Target, phospholipase A2 from Marmotini (possibly one domain of it): MRLVLLCGLLVAAGLTPAQGGLLNLNKMVRQVTKKIPLLNYWPYGCHCGLGGRGQPKDATDWCCQKHDCCYKHLRTYQCRPKRDHYNYTFSQGDVQCPHRGSWCEQQLCACDKEVAFCLKRNLDSHNKLLRFYRRSRCQDPTPSC
Reference at the outset, a 63-residue minibinder: QKKNKKLTKEEREKRKEEIMLELWELLKELLDYLEENGFSEEEIEVAEDKALLLYEAVDEALQ

The two are predicted to dock like this:
């Protein structure tokens, strides 16, 4: 029964508007880390995924805190990090962001490239116990950007 | 200002988090099943993209 309900919800989700920027980030992180991000990073620690507050728990969580700051900066230029779409190339283990397109598209790709490689660099310390970390444990002061 | 409370802000946030955790666990079960039962990487990537969109839509709706 639960699986049937999940399948029904996934079909319904296929009918929702696409959010190109979110799918770009997810695909890039999947390609660079070779991990399924929904299972490993969204959410993780205090800053990866659903909202961010508190002291980052480890190096992986710091990658996400910096990425949150990168998106926050872009929003001040009216970019839409979850909705703006960009194209990029992944080859030979590297990401090539576009040289053309809007400024927002180029900067969004740069933000996502930085976090994807930051997460890869810190795979050795990735802690599965920090997946879906409860926000009640994120009460320490939040670092500024 | 609302003086009548059903739940505090902390209680509402916790309930939203519990819903998101249940959803995440269901999505994990699906993706684990696909990996364990010989689906191609391409098929799993499509399933994860749809799962992510659902996850984010529910999160957004609960805000």
């Amino acid at each position: 029964m639960r699986l049937v309900l999940l399948c029904g919800l996934l079909v319904a989700a296929g009918l929702t508007p696409a959010q190109g920027g979110l799918l770009n980030l997810n695909k890039m992180v999947r390609q660079v880390t070779k991990k399924i991000p929904l299972l490993n990073y969204w959410p993780y620690g205090c800053h990866c995924g659903l909202g961010g507050r508190g002291q980052p728990k480890d190096a992986t969580d710091w990658c996400c805190q910096k990425h949150d700051c990168c998106y926050k900066h872009l929003r001040t230029y009216q970019c839409r990090p979850k909705r703006d779409h960009y194209n990029y190339t992944f080859s030979q283990g590297d990401v090539q962001c576009p040289h053309r397109g809007s400024w927002c598209e180029q900067q969004l790709c740069a933000c996502d490239k930085e976090v994807a490689f930051c997460l890869k660099r810190n795979l050795d310390s990735h802690n599965k116990l920090l997946r879906f970390y409860r926000r009640s444990r994120c009460q320490d002061p939040t670092p500024s950007c | 200002q609302k003086k009548n409370k059903k739940l505090t802000k902390e209680e509402r946030e916790k309930r939203k988090e519990e819903i998101m955790l249940e959803l995440w666990e269901l999505l994990k079960e699906l993706l684990d099943y696909l990996e364990e039962n010989g689906f191609s990487e391409e098929e799993i990537e499509v399933a994860e993209d749809k799962a992510l969109l659902l996850y984010e839509a529910v999160d957004e709706a609960l805000q």

The site on the target combined a greasy surface with a charged rim. Leu3, Leu6, Leu9 and Leu10 lay on one helix, Leu22, Leu23, Asn26 and Arg30 on another, and Ile36 to Leu39 close by. Loops added Trp42, Pro43, Leu50 and the stretch from Arg131 to Arg135. The target's first twenty or so residues resemble a secretion signal, which the mature protein would normally lack, so contacts there deserve caution.

The binder met this surface with two helices. Structures and outcomes alike were computed, not measured: they are plausible, but they remain predictions. Each trial below was compared with the reference, meaning the best design so far.

### Trial 1: positions 17 and 26

The changes were Glu17→Tyr + Leu26→Trp, both on the binder's helix 1. The variant ranked far worse, and the reference stayed as it was. Glu17 had formed a salt bridge with the target's Arg134 and a hydrogen bond to the backbone of Arg135. Tyr17 packed on Phe132 and Arg134 and bonded to the backbone of Phe132, but the salt bridge was gone. Trp26 still packed on the target's Arg2, as Leu26 had. Losing a negative charge beside arginines probably hurt, though the two changes were not separated.

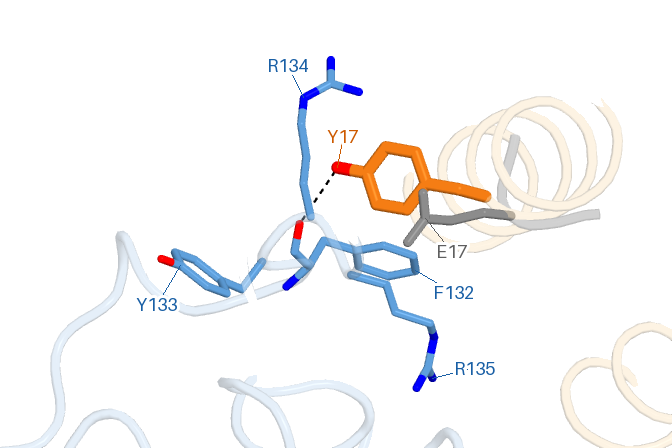
Glu17→Tyr in close-up, with the old side chain in gray, the new one in orange, and the target's Phe132, Tyr133, Arg134 and Arg135 in blue. The close-ups each come from a single predicted structure, whose polar contacts are dashed; a bond that most other predictions lack is treated as absent in the text.

### Trial 2: positions 13 and 54

Here the changes were Glu13→Gln on helix 1 + Leu54→Glu on helix 2. This design also ranked far worse and was not adopted. Leu54 had packed on the target's Leu10 and Ala13; Glu54 made only glancing contact with Leu9, Val11, Ala12 and Ala13. Position 13 had no steady contact before and only a slight one, with Arg135, after. A likely reason is that a charged side chain was poorly suited to such a greasy patch.

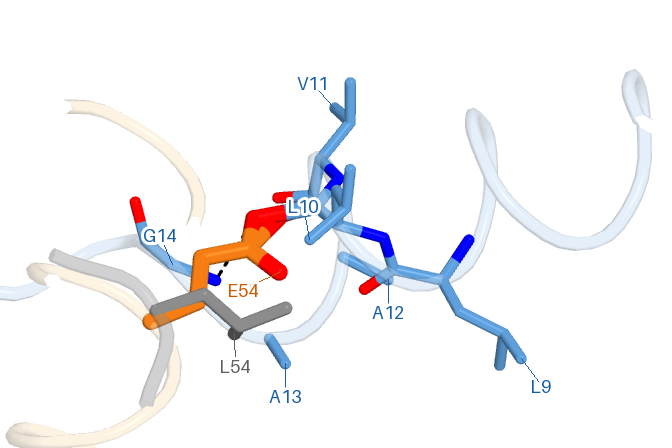
Leu54→Glu beside the target's Leu9, Leu10, Val11, Ala12, Ala13 and Gly14.

### Trial 3: positions 17 and 27

Glu17→Ala + Leu27→Phe, both on helix 1, ranked far worse, leaving the reference in place. In the reference, Glu17 held the target's Arg134 and Arg135, while Leu27 packed on Leu6 and Leu38. The variant's placement was too uncertain to read new contacts from. Alanine has neither charge nor reach, which may explain part of the loss; the share due to the larger Phe27 could not be told.

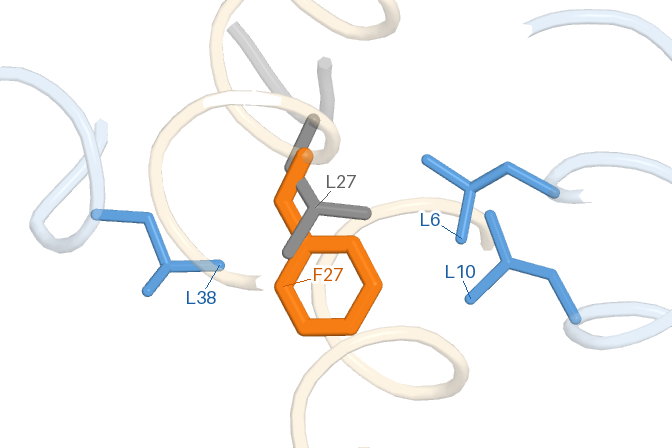
Leu27→Phe shown with the target's Leu6, Leu10 and Leu38.

### Trial 4: positions 14 and 55

The changes were Lys14→Glu on helix 1 + Tyr55→Phe on helix 2. The pair ranked better, so both were carried forward into a new reference. Tyr55 had packed on the target's Leu38 and Leu50; Phe55 kept both and added Pro43. At position 14, lysine and glutamate alike only grazed Arg134. Phenylalanine lacks tyrosine's polar hydroxyl, which may suit these nonpolar neighbors, but glutamate's negative charge near an arginine could also have helped. The trial did not separate them.

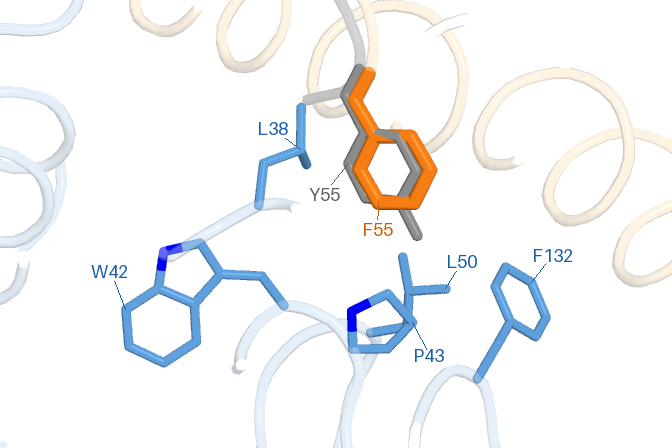
Tyr55→Phe among the target's Leu38, Trp42, Pro43, Leu50 and Phe132.

### Trial 5: positions 30 and 48

Next came Leu30→Ala on helix 1 + Glu48→Gln on helix 2. The result was worse, though not drastically, and neither change was kept. Glu48 had bridged to the target's Arg30 and hydrogen-bonded to Asn26 and the backbone of Leu38. Gln48 still bonded to Arg30 and packed on Ile36, but the other bonds and the salt bridge were lost. Ala30 packed on Leu6, where Leu30 had packed on Leu3. Glutamine's missing charge is one plausible cause, the smaller alanine another.

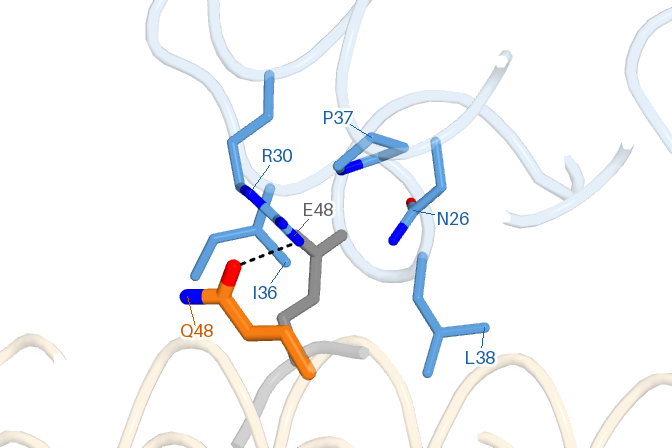
Glu48→Gln near the target's Asn26, Arg30, Ile36, Pro37 and Leu38.

### Trial 6: positions 24 and 52

Trp24→Tyr on helix 1 + Leu52→Asn on helix 2 ranked far worse, and the reference was retained. Trp24 had packed on the target's Leu39, Arg131 and Phe132 and hydrogen-bonded to the backbone of Leu38. Leu52 had packed on Leu22 and Asn26. No trustworthy pose emerged for the variant, so its replacement contacts are unknown. Tyrosine is smaller than tryptophan, and asparagine is polar where leucine was greasy; either could have weakened the predicted fit.

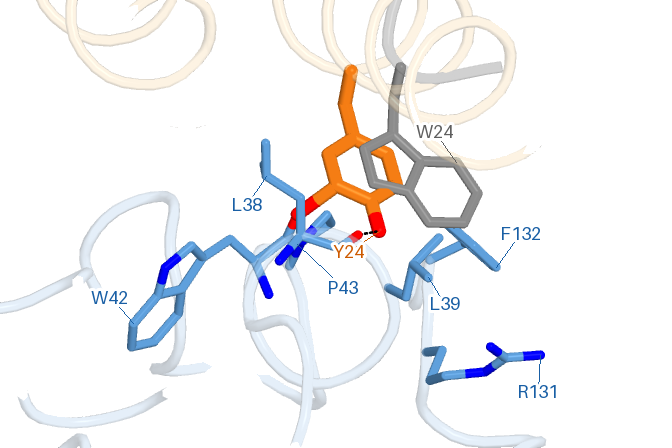
Trp24→Tyr with the target's Leu38, Leu39, Trp42, Pro43, Arg131 and Phe132.

### Trial 7: positions 51 and 54

Two histidines were placed on helix 2: Ala51→His + Leu54→His. The outcome was far worse, and both were dropped. Ala51 had only brushed the target's Leu10 and Leu38, whereas Leu54 had packed on Leu9, Leu10 and Ala13. The model gave no reliable placement for the variant. As with the glutamate tried earlier at position 54, a polar side chain facing leucines is a reasonable suspect, although the bulkier residue at 51 may have contributed.

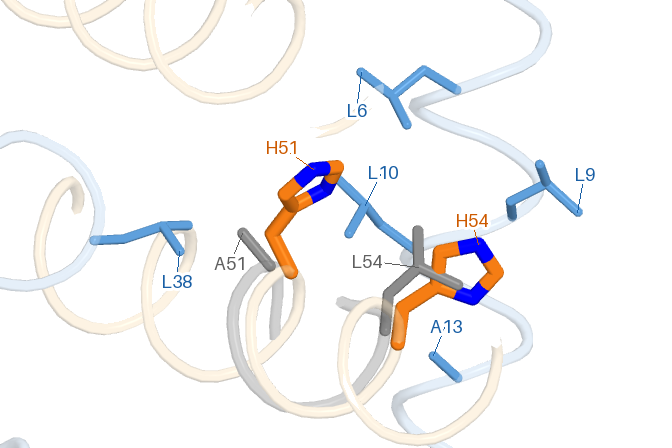
Leu54→His and Ala51→His, laid onto the earlier design's pose, with the target's Leu6, Leu9, Leu10, Ala13 and Leu38.

### Trial 8: positions 21 and 48

Leu21→Val on helix 1 + Glu48→Tyr on helix 2 fell far behind the reference, which did not change. Leu21 had packed on the target's Phe132. Glu48 had carried the salt bridge with Arg30, plus hydrogen bonds to Asn26 and the backbone of Leu38. The variant's pose was not dependable enough to show what replaced them. Tyrosine cannot supply the negative charge that Arg30 had been paired with, which probably mattered, but valine's effect was not isolated.

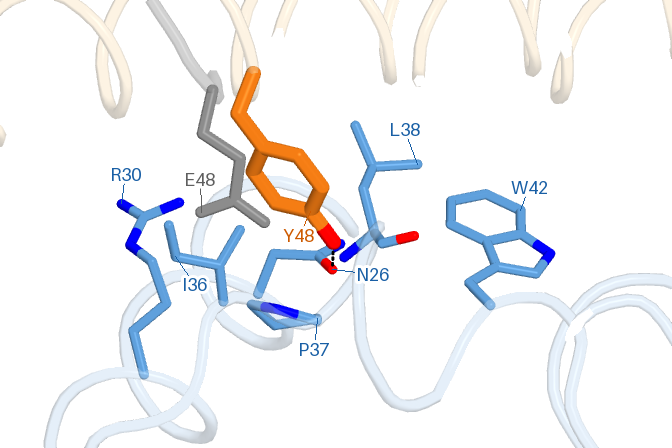
Glu48→Tyr beside the target's Asn26, Arg30, Ile36, Pro37, Leu38 and Trp42.

### Trial 9: positions 14 and 17

The changes on helix 1 were Glu14→Arg + Glu17→Asp. The design ranked worse and was set aside. Asp17 kept its hydrogen bond to the backbone of the target's Arg135 and still packed there, but it lost the salt bridge with Arg134 and the packing on Phe132. Arg14 had no steady contact. New contacts appeared elsewhere, including a salt bridge from the binder's Glu13 to the target's Arg53, without making up the difference. Aspartate is shorter than glutamate, so reduced reach may be part of the answer.

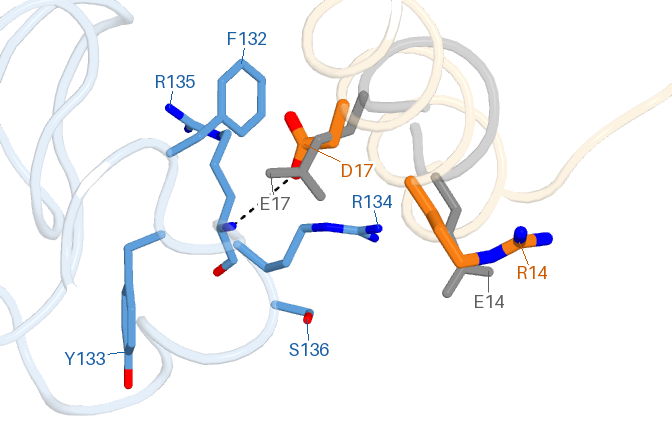
Glu17→Asp and Glu14→Arg near the target's Phe132, Tyr133, Arg134, Arg135 and Ser136.

### Trial 10: positions 48 and 51

On helix 2, the changes were Glu48→Met + Ala51→Val. They ranked far worse together, and the reference held. Glu48 again stood to lose its salt bridge with the target's Arg30 and its bonds to Asn26 and the Leu38 backbone; Ala51 had made only light contact with Leu10 and Leu38. The variant could not be placed with confidence. Methionine is uncharged and cannot pair with an arginine, a likely though unproven cause of the drop.

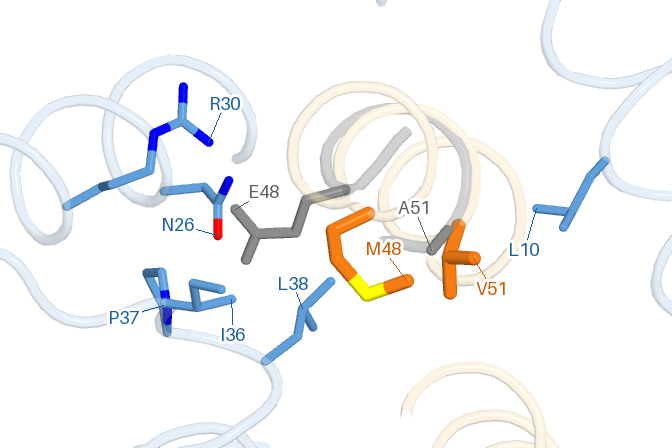
Glu48→Met and Ala51→Val with the target's Leu10, Asn26, Arg30, Ile36, Pro37 and Leu38.

### Trial 11: positions 17 and 35

Glu17→Asn + Glu35→Phe, both on helix 1, ranked far worse and went no further. Glu17 had packed on the target's Phe132, Arg134 and Arg135, with its salt bridge to Arg134 intact. Glu35 had packed on Ile36. With no settled pose for the variant, the fate of these contacts is unclear. Asparagine is polar but uncharged, so the lost charge offers one explanation; Phe35 cannot be excluded as another.

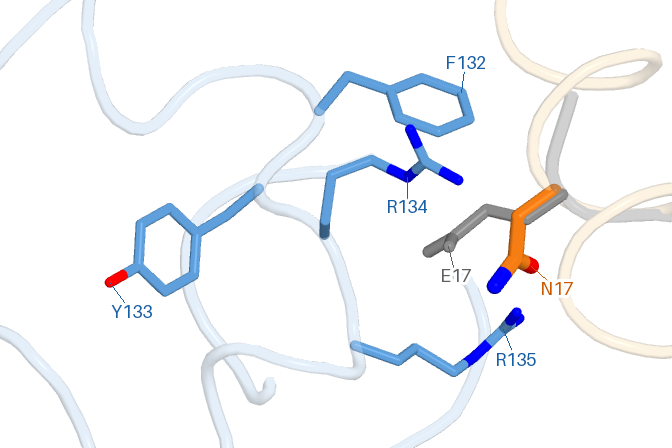
Glu17→Asn, laid onto the earlier design's pose, beside the target's Phe132, Tyr133, Arg134 and Arg135.

### Trial 12: positions 14 and 17

This trial paired Glu14→Arg + Glu17→Ile on helix 1. It ranked far worse, and the reference stood. Trial 9 had carried the same Arg14 with Asp17 and lost less ground, so with Arg14 present, isoleucine was the poorer choice at 17. The model offered no firm pose to compare. Isoleucine is greasy and uncharged, which probably suited the target's Arg134 and Arg135 badly.

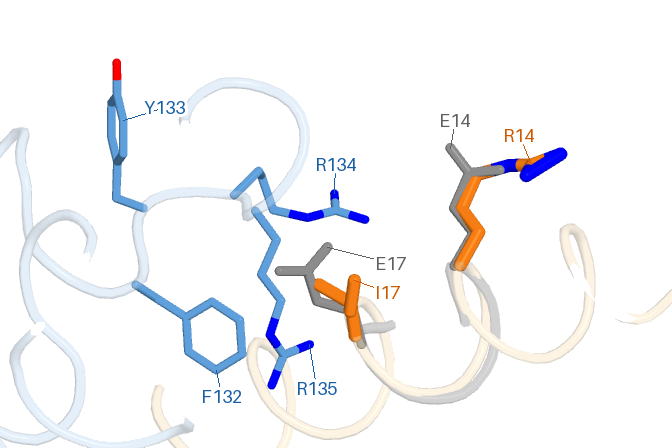
Glu17→Ile and Glu14→Arg, laid onto the earlier design's pose, with the target's Phe132, Tyr133, Arg134 and Arg135.

### Trial 13: positions 14 and 17

Both helix 1 acids were shortened: Glu14→Asp + Glu17→Asp. The variant ranked worse, so both glutamates remained. Asp17 formed a salt bridge with the target's Arg135 in place of the one with Arg134, and kept the hydrogen bond to the Arg135 backbone. It no longer packed on Phe132 or Arg134. Asp14 touched Arg134 and Ser136 only lightly. Charge was preserved here, so the shorter side chain's smaller contact area is a plausible reason.

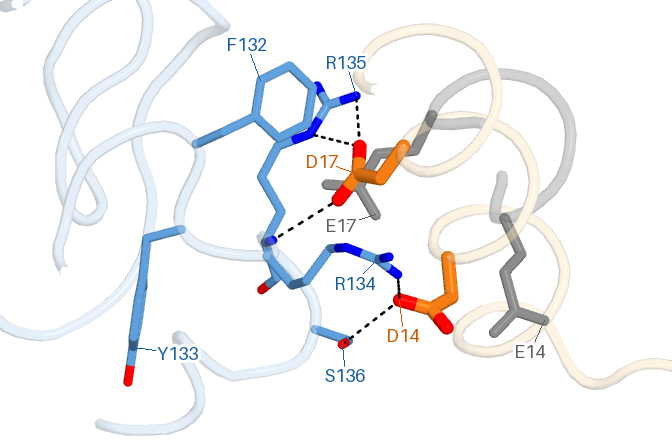
Glu17→Asp and Glu14→Asp near the target's Phe132, Tyr133, Arg134, Arg135 and Ser136.

### Trial 14: positions 35 and 48

The changes were Glu35→Ile at the end of helix 1 + Glu48→Asp on helix 2. Together they ranked better and became part of the new reference. Ile35 packed on the target's Ile36, as Glu35 had, and the binder's Ile44 now packed there too. Asp48 kept the salt bridge with Arg30 and the hydrogen bonds to Asn26 and the Leu38 backbone, losing only its packing on Leu38. Greasy Ile35 against Ile36 is an appealing explanation, but the two changes were never tested apart.

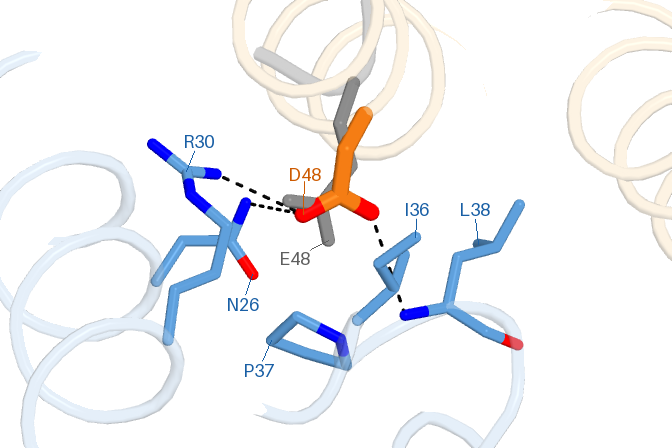
Glu48→Asp among the target's Asn26, Arg30, Ile36, Pro37 and Leu38.

### Trial 15: positions 45 and 59

On helix 2, Glu45→Asp + Asp59→Tyr ranked about level with the reference, and neither was adopted. Asp45 still packed on the target's Arg30 and regained a salt bridge that Glu45 had lost in the previous trial. Tyr59 packed on Leu50, just as Asp59 had, and the binder's Tyr33 newly packed on Leu3. The contacts do not explain why these apparent gains brought no predicted advantage.

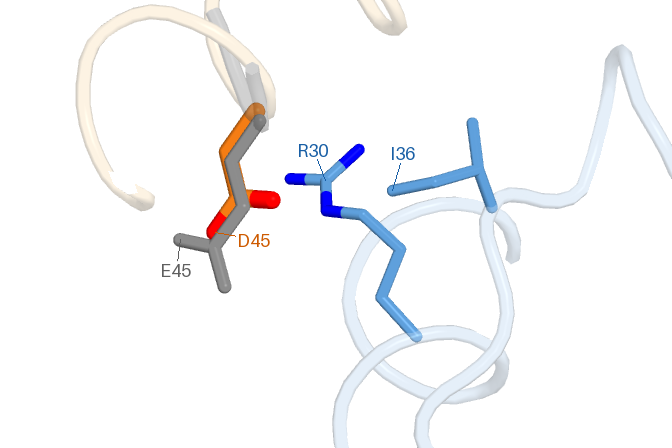
Glu45→Asp with the target's Arg30 and Ile36.

### Trial 16: positions 17 and 45

Glu17→Lys on helix 1 + Glu45→Asp on helix 2 ranked far worse and was rejected. Asp45 again formed its salt bridge with the target's Arg30. Lys17, however, retained only a faint contact with Ser136, and packing by the binder's Met20, Trp24 and Leu27 thinned as well. Since Asp45 had just appeared in a design level with the reference, Lys17 is the likelier culprit: a positive charge beside Arg134 and Arg135 should be repelled.

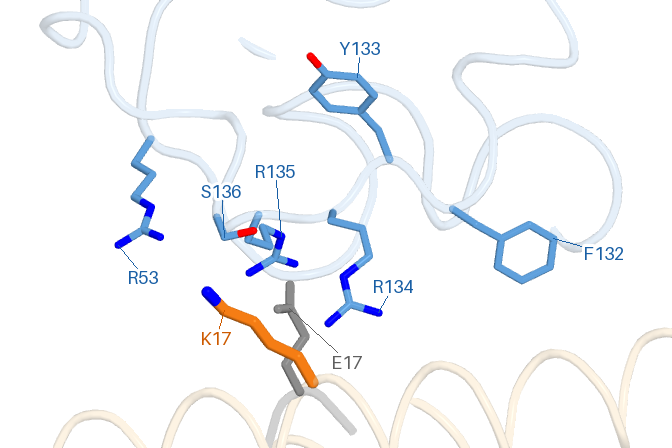
Glu17→Lys near the target's Arg53, Phe132, Tyr133, Arg134, Arg135 and Ser136.

### Trial 17: positions 18 and 21

Glu18→Asp + Leu21→Lys, both on helix 1, made essentially no difference to the ranking, and the reference was kept. Asp18 gained a salt bridge with the target's Arg134, which Glu18 had merely grazed. Lys21 still packed on Phe132, as Leu21 had; lysine's long hydrocarbon stretch may account for that. Elsewhere, the binder's Leu30 stopped packing on Leu3, which may have offset the gain.

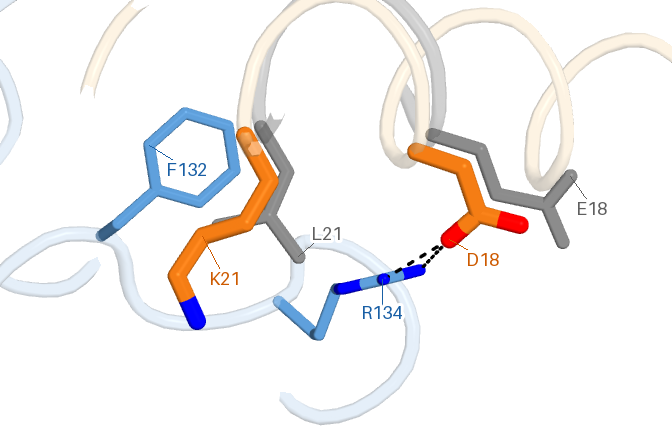
Leu21→Lys and Glu18→Asp beside the target's Phe132 and Arg134.

### Trial 18: positions 21 and 45

Leu21→Lys on helix 1 + Glu45→Asp on helix 2 matched the reference closely, with no gain to justify a switch. Lys21 once more packed on the target's Phe132. Asp45 packed on Arg30 and formed a salt bridge with it, and its backbone also hydrogen-bonded to Arg30. Against that, the binder's Glu17 no longer packed on Arg135. Small gains and losses may simply have balanced.

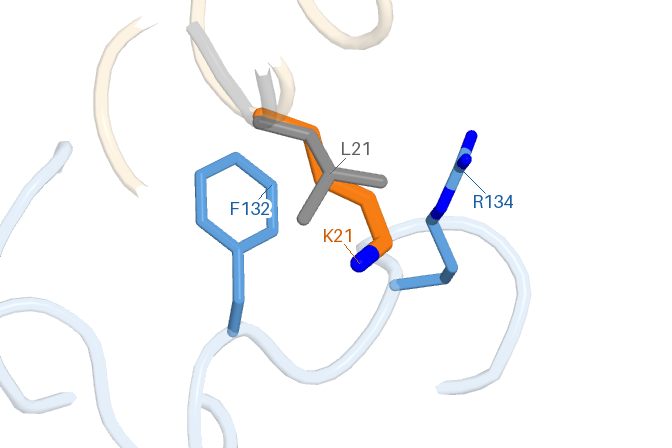
Leu21→Lys with the target's Phe132 and Arg134.

### The final design

The best design overall was the reference set in trial 14. It carried Lys14→Glu, Glu35→Ile, Glu48→Asp and Tyr55→Phe, and it ranked far better than the starting design, with a confidently predicted interface.

Final sequence: QKKNKKLTKEEREERKEEIMLELWELLKELLDYLIENGFSEEEIEVADDKALLLFEAVDEALQ

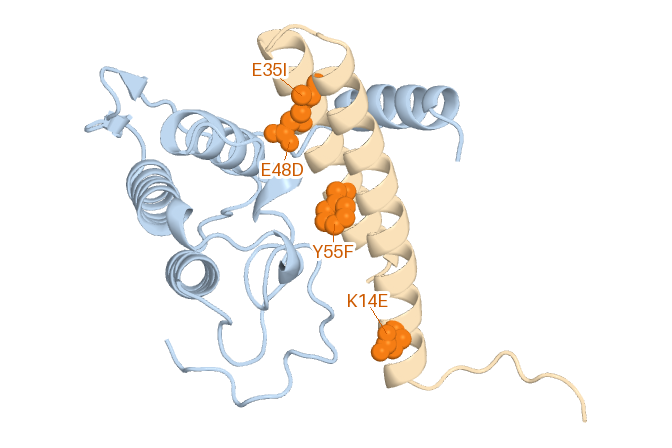
The whole final complex, with the target in pale blue, the binder in pale orange, and the side chains that differ from the start as orange spheres.

### What this target wants from a binder

The predictions favor an acid at binder position 17, facing the target's Arg134 and Arg135, and glutamate above all. Every replacement there ranked lower, always alongside a second change. Aspartate cost less than the tyrosine, alanine, asparagine, isoleucine or lysine variants; neutral side chains and especially a positive one are best avoided.

Position 48 also favors an acid, to pair with the target's Arg30 and bond to Asn26 and the Leu38 backbone. Aspartate appeared in an improved design, whereas glutamine, tyrosine and methionine all appeared in weaker ones. Position 45, also near Arg30, accepted either acid.

The middle of the interface calls for greasy side chains. Leucine at 54 is favored against the target's Leu9 and Leu10, since glutamate and histidine both accompanied large losses. Trp24, Leu27, Leu30 and Leu52 are sensible to keep, though each was tested only once and in a pair. Phenylalanine at 55, near Pro43 and Leu50, and isoleucine at 35, against Ile36, came with gains that their partner changes may share.

Position 21 was more forgiving: lysine held its packing on Phe132 and its rank, while valine was tried only beside a disruptive-looking change at 48. In short, the predictions favor acids toward the target's arginines, greasy side chains toward its leucines, and caution about swapping one for the other.